# A nanobody against the endoribonuclease YbeY

The surface this nanobody covers on YbeY, from Candidatus Buchananbacteria, is mostly helical, with adjoining loops. It includes an acidic stretch, an exposed phenylalanine and several polar side chains. Every structure here is predicted, and every verdict on binding is computed from those structures rather than measured.

Target sequence: MGKKIPKFFWQFWLNKTVRILKIKKKFEVSVAVVNDESIKKLNRIFRGKNKVTDVLSFAESEGQIKFFGDKNFLGEIIICYPQAVRQAKAFRHDVAQEIANLLIHGFLHLLGYDDQTEKQSKVMEELAEKIIKGKIK

Starting nanobody: QVQLQESGGGLVQAGGSLRLSCVASGRISRRTLMVWFRQAPGKERKFVAAISAGGTNYAESVKGRFTISRDNAKNTVHLQMNSLKPEDTAVYYCHSYKSPHSLEYWGKGTQVTVSS

A model of the two together, with the target as the first chain:
């Protein structure tokens, strides 16, 4: 439970990502904020790692059922709030900035970006930084 | 995925200096926290110094004597250790923490021995 992040925060960063990347399609994304125990369980079940992580993303394309008209839903992003707090402190910036970093990363994965190679990772990091630093009226 | 290799340890007289290096096989980015830890015989691993894009942090026991720095072009972090004391004797470990994914990596360590 803990702190509740307002809906406009999610909408702001997702819309900014869409604008920066010049995406024309409408998307739906599910975002959930969880505690250490919950994300550790999810990480174990779906990634085989029995430890806390900061963000998990689950693309809809990995699901079983698709409808012709259901191409708007990209998937789900799960953020661990306590881990984001710890990371914000370690990296010396506020929690809101860290949550934004994690959200953008998860969203880029749902959009089809990957970070399995060093080249891919650099591309994602540069995009995320552009989105974070970019201005929108 | 990331491998860390420490070097620069050795035997040194009290009052002397050593410079430790840690080379990372992956890129040190704005989302990477690089940390030096040390472990004396029979004791738990303790924080020494950390560096990120946001700045540096030091344990009180090393402030003013140790300086952490990084060379992102060479994916290298250094720990300059001056005015060494026998209590600085330990295995020094390089540690990398990267967000997102909460990825943690450890080096094998390098021995520092300070004789009186």
């Amino acid at each position: 439970m803990g702190k509740k992040i307002p809906k406009f925060f999610w909408q702001f960063w997702l819309n900014k990502t869409v604008r920066i990347l010049k995406i024309k399609k409408k998307f739906e994304v599910s975002v959930a904020v969880v505690n250490d125990e919950s994300i550790k369980k999810l990480n174990r079940i779906f990634r085989g790692k029995n430890k806390v992580t900061d963000v998990l993303s689950f693309a809809e394309s990995e699901g079983q059922i698709k409808f012709f008209g259901d191409k708007n839903f990209l998937g789900e992003i799960i953020i661990c709030y306590p881990q984001a707090v710890r990371q914000a402190k370690a990296f010396r910036h506020d929690v809101a900035q860290e949550i934004a970093n994690l959200l953008i990363h998860g969203f880029l994965h749902l959009l089809g970006y990957d970070d399995q190679t060093e080249k891919q990772s650099k591309v994602m990091e540069e995009l995320a930084e552009k989105i974070i630093k970019g201005k929108i009226k | 995925q990331v491998q860390l290799q420490e070097s620069g340890g050795g035997l040194v007289q009290a009052g002397g200096s050593l410079r430790l290096s840690c080379v990372a096989s992956g890129r040190i980015s704005r989302r990477t926290l690089m940390v030096w830890f040390r472990q004396a015989p029979g004791k738990e691993r303790k924080f020494v110094a950390a560096i990120s894009a946001g700045g540096t942090n030091y344990a009180e026991s090393v402030k003013g004597r140790f300086t952490i720095s990084r060379d992102n072009a060479k994916n290298t972090v250094h720990l300059q250790m001056n005015s060494l004391k026998p209590e600085d004797t330990a295995v020094y470990y390089c540690h990398s923490y990267k967000s997102p994914h909460s990825l943690e990596y450890w080096g094998k360590g390098t021995q520092v021995t300070v004789s009186s």

Numbering runs sequentially along each chain, with no antibody scheme. Swaps are always in the binder, and each candidate is built on and compared with the current lead, initially the starting nanobody.

## The three binding loops

The short version for R27K+R31S+S99L: likely much worse binding. In the lead, binder R27 forms salt bridges with target E118 and E125, R31 pairs with target E98, and S99 hydrogen-bonds to target D54 and Q87. The candidate has no reliable docked structure, so the loss cannot be traced to one swap.

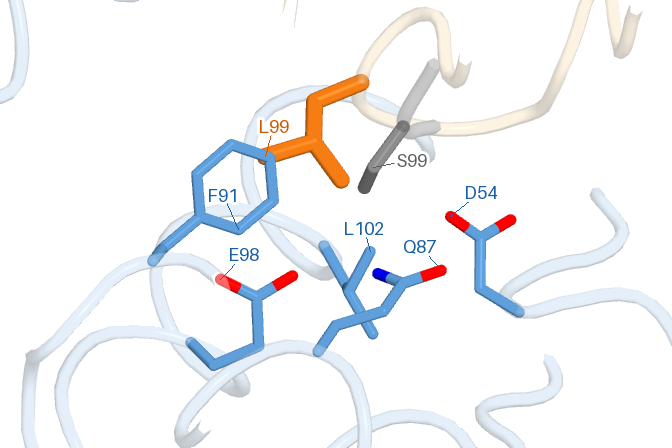
S99L near target D54, Q87 and F91, with the old side chain gray, the new one orange and target residues blue. The close-ups each come from a single predicted structure, whose polar contacts are dashed; the text counts only contacts that most of the models share.

G54N is predicted to enhance affinity. The CDR2 glycine only grazes target F91 and R92, whereas asparagine hydrogen-bonds to the F91 backbone and rests against R92. A small polar side chain seems to fill unused space, and this candidate becomes the current lead.

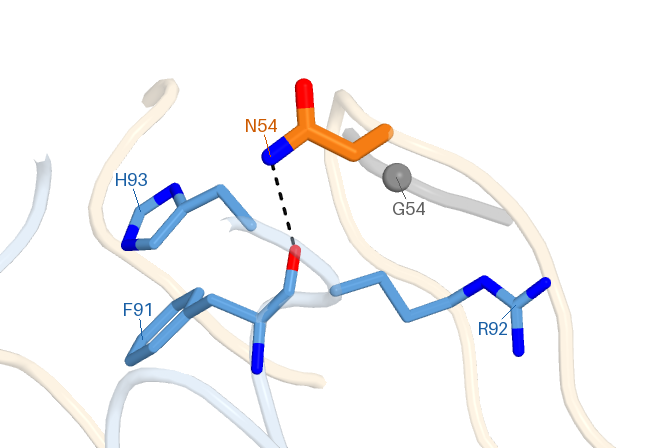
G54N beside target F91, R92 and H93.

With S29K, modelled binding deteriorates. This CDR1 position trades a hydrogen bond to target E125 for a salt bridge to E118 and a hydrogen bond to S121. Elsewhere, binder R27 loses its packing on target K122, and S99 loses a hydrogen bond to target E98. Lysine looks well suited to this acidic stretch, so the contacts do not clearly explain the decline.

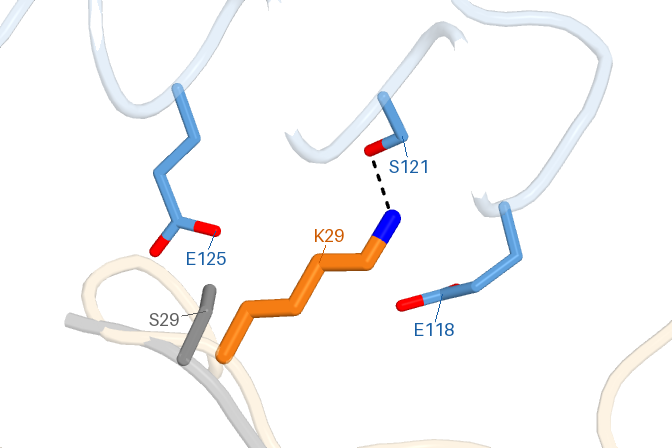
S29K among target E118, S121 and E125.

Once R31M+T32L+S99N is in the sequence, expected affinity is far lower. Methionine cannot replace binder R31's salt bridge to target E98, leucine enlarges a residue that only brushes target F91, and asparagine changes a serine bonded to target D54, Q87 and E98. No convincing complex emerges to separate these effects.

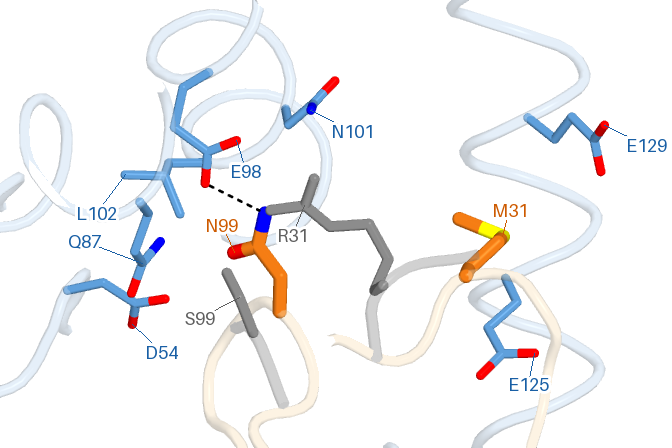
S99N and R31M near target D54, Q87, E98 and N101.

## CDR3 and the contacts beside it

For S99A+P100G, the forecast is better binding. Alanine gives up the serine's hydrogen bonds but still packs against target F91. Glycine exchanges proline's packing on target L102 and H105 for backbone hydrogen bonds to D54 and H105, perhaps because it is flexible and has the amide hydrogen proline lacks. Other contacts shift too, with binder N57 gaining a bond to the target A90 backbone and S102 losing one to target Q87. Both swaps enter the current lead, sharing the credit.

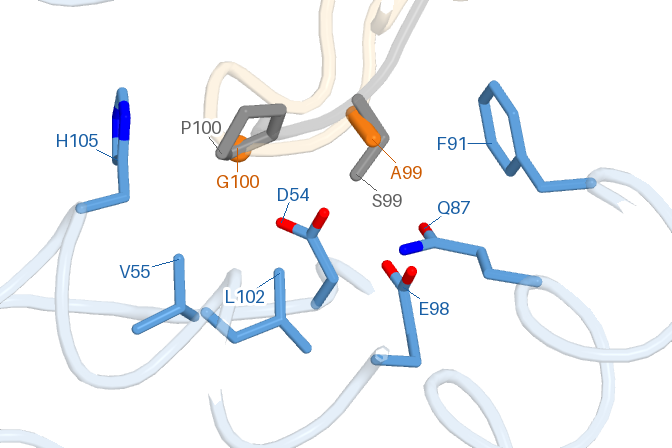
S99A and P100G near target D54, F91, L102 and H105.

S29T+G100L+S102A is classed as lowering predicted affinity. T29 touches target E125 without serine's hydrogen bond. L100 packs on target L102 and H105 but loses the backbone bond to H105. A102 keeps only its packing on target T53, shedding bonds to K51, T53 and D54. Trading polar contacts for packing may be the cost, though no single swap is implicated.

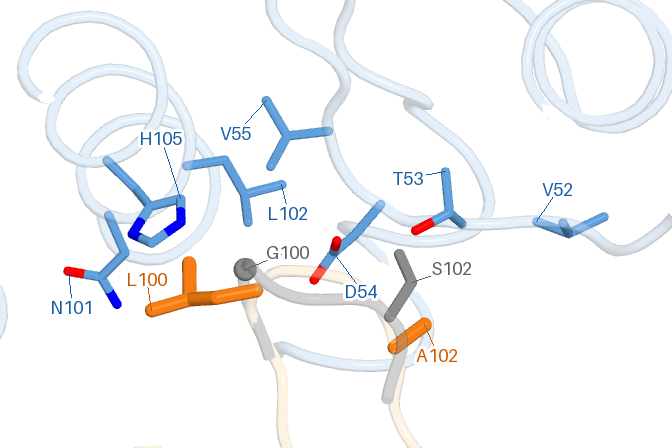
S102A and G100L near target T53, D54, L102 and H105.

With R30T, computed binding stays about the same. Binder R30's salt bridge to target E129 disappears, as does S29's hydrogen bond to target E125. The arginine also sat near the positive target K133, so relief from repulsion may offset the losses. The lead keeps R30.

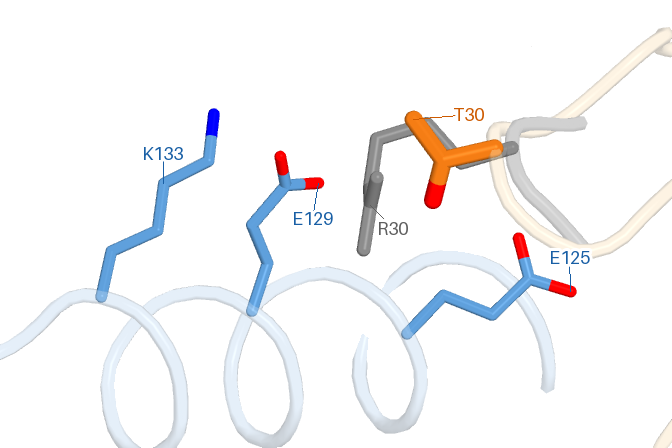
R30T near target E125, E129 and K133.

Y97I is expected to weaken binding sharply. Binder Y97 both lies against target Q87 and hydrogen-bonds to it, while the isoleucine candidate finds no dependable binding position. Because this swap comes alone, it points to the tyrosine itself, probably its reach, ring or hydroxyl.

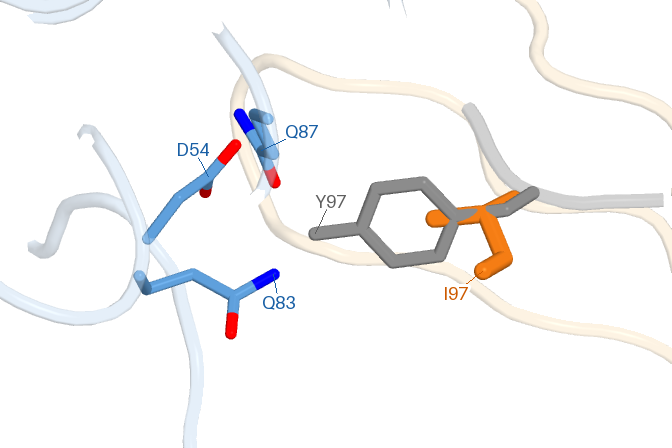
Y97I near target D54, Q83 and Q87.

The outlook for R31H+Y97S is much worse binding. Histidine is shorter than arginine and usually neutral, a poor partner for target E98. Serine keeps a hydroxyl but lacks tyrosine's reach toward target Q87. The complex cannot be placed with confidence, and losing Y97 might alone account for that.

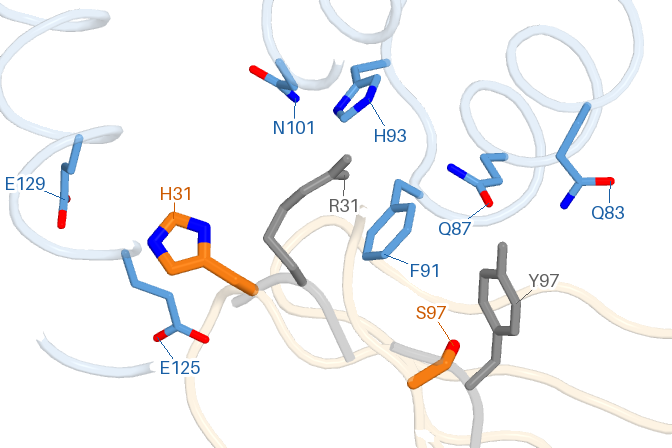
R31H and Y97S near target Q83, Q87 and N101.

## Around the rim

R30S+S102G is predicted to roughly preserve affinity. S30 gives up the salt bridge to target E129, and G102 retains only a backbone bond to target K51. Both original side chains appear dispensable, but without a gain the lead stands.

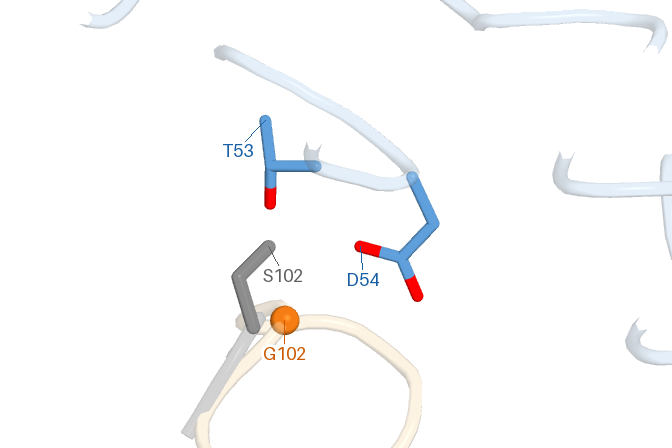
S102G beside target T53 and D54.

With G26D+L103I, computed binding declines. D26 brings a negative charge close to target E118, which glycine merely skimmed. I103 loses leucine's faint contact with target K49, and binder K98 loses its hydrogen bond to target S121. Repulsion is a plausible cause, although the swaps are not tested separately.

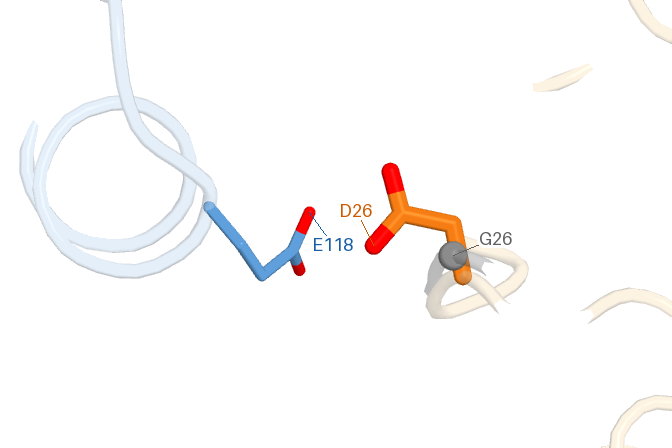
G26D beside target E118.

After T56D, expected affinity is essentially unchanged. Both residues hydrogen-bond to target R92 through their own backbone, which probably explains why the side chain matters little. The lead keeps threonine.

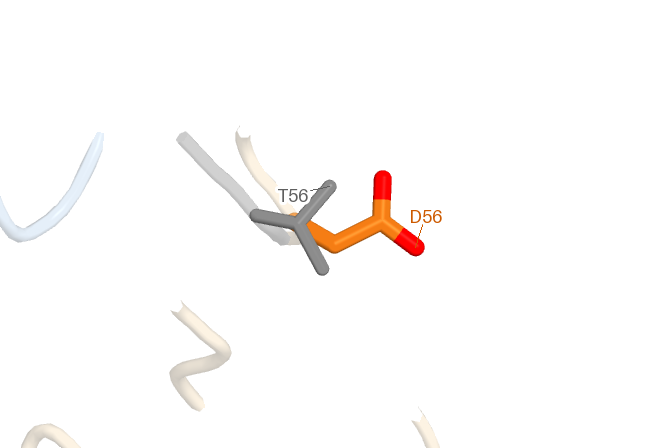
T56D, with no target residue close enough to be drawn.

S102A in brief: likely no real change in binding. Alanine still packs on target T53 but loses the bonds to K51, T53 and D54. This tolerance suggests that the earlier S29T+G100L+S102A decline involves the other swaps. The lead is unchanged.

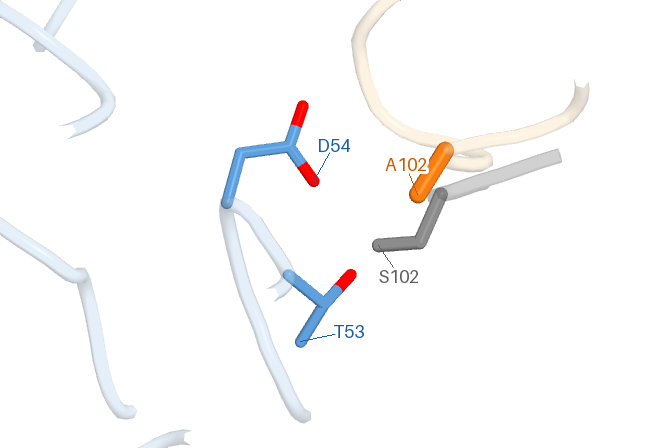
S102A beside target T53 and D54.

## The helical face

S29G+R31D+L33Y is modelled as strongly affinity-lowering. Glycine removes the hydroxyl bonded to target E125, aspartate reverses the charge that paired with target E98, and tyrosine adds bulk where leucine fits against target A90 and F91. Any could contribute, and no trustworthy complex is available to decide.

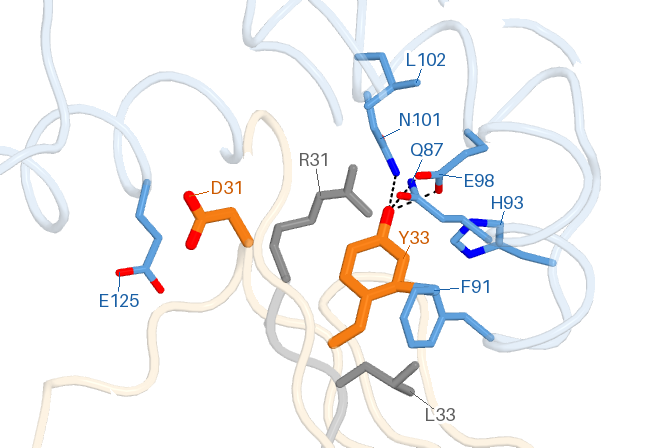
R31D and L33Y near target F91, E98 and N101.

With S29K+K98R+H101Y, predicted binding improves greatly. K29 replaces serine's bond to target E125 with a salt bridge to E118 and packing on S121 and E125. R98 trades lysine's bond to target S121 for a salt bridge to D115. Y101 keeps histidine's contacts with target H105 and D115, and adds packing and a hydrogen bond to H109. Since S29K alone fared worse in an earlier lead, the gain may come from the CDR3 swaps or from the combination. All three are carried forward.

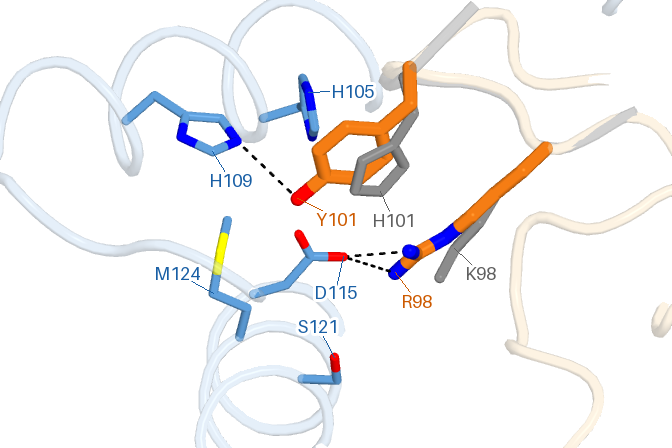
H101Y and K98R near target H105, H109, D115 and S121.

## What the surface asks for

The best design carries S29K+G54N+K98R+S99A+P100G+H101Y. Its modelled interface is confident, and it is predicted to bind far better than the start.

Final nanobody: QVQLQESGGGLVQAGGSLRLSCVASGRIKRRTLMVWFRQAPGKERKFVAAISANGTNYAESVKGRFTISRDNAKNTVHLQMNSLKPEDTAVYYCHSYRAGYSLEYWGKGTQVTVSS

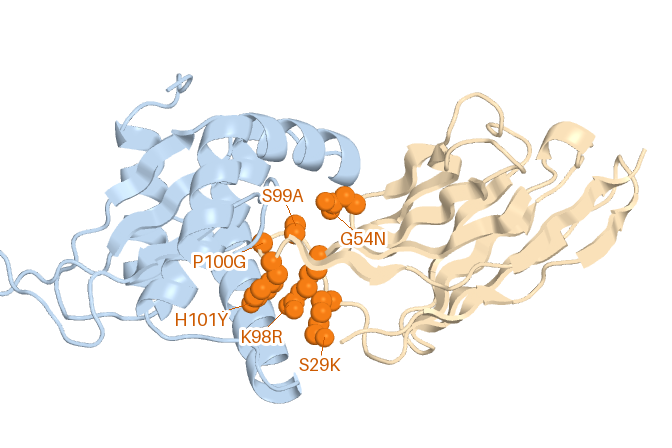
The whole final complex, with the target pale blue, the binder pale orange and side chains that differ from the start as orange spheres.

The predictions favor tyrosine at binder position 97, against target Q87, and asparagine at 54, bonded to the target F91 backbone. Single swaps support both. They also favor keeping R31 opposite target E98, although every candidate that loses it carries other swaps too.

As a group, the favored CDR3 residues are arginine at 98 for target D115, small residues at 99 and 100 beside target F91, D54 and H105, and tyrosine at 101 reaching target H109. In CDR1, the favored design sets R27 and K29 against the target's acidic stretch, though lysine at 29 is no gain alone, and rests L33 on target F91.

Binder positions 30, 56 and 102 tolerate the swaps tried. The predictions argue against replacing Y97 and, less cleanly, against removing R31's charge, enlarging position 99 or placing an acid near target E118.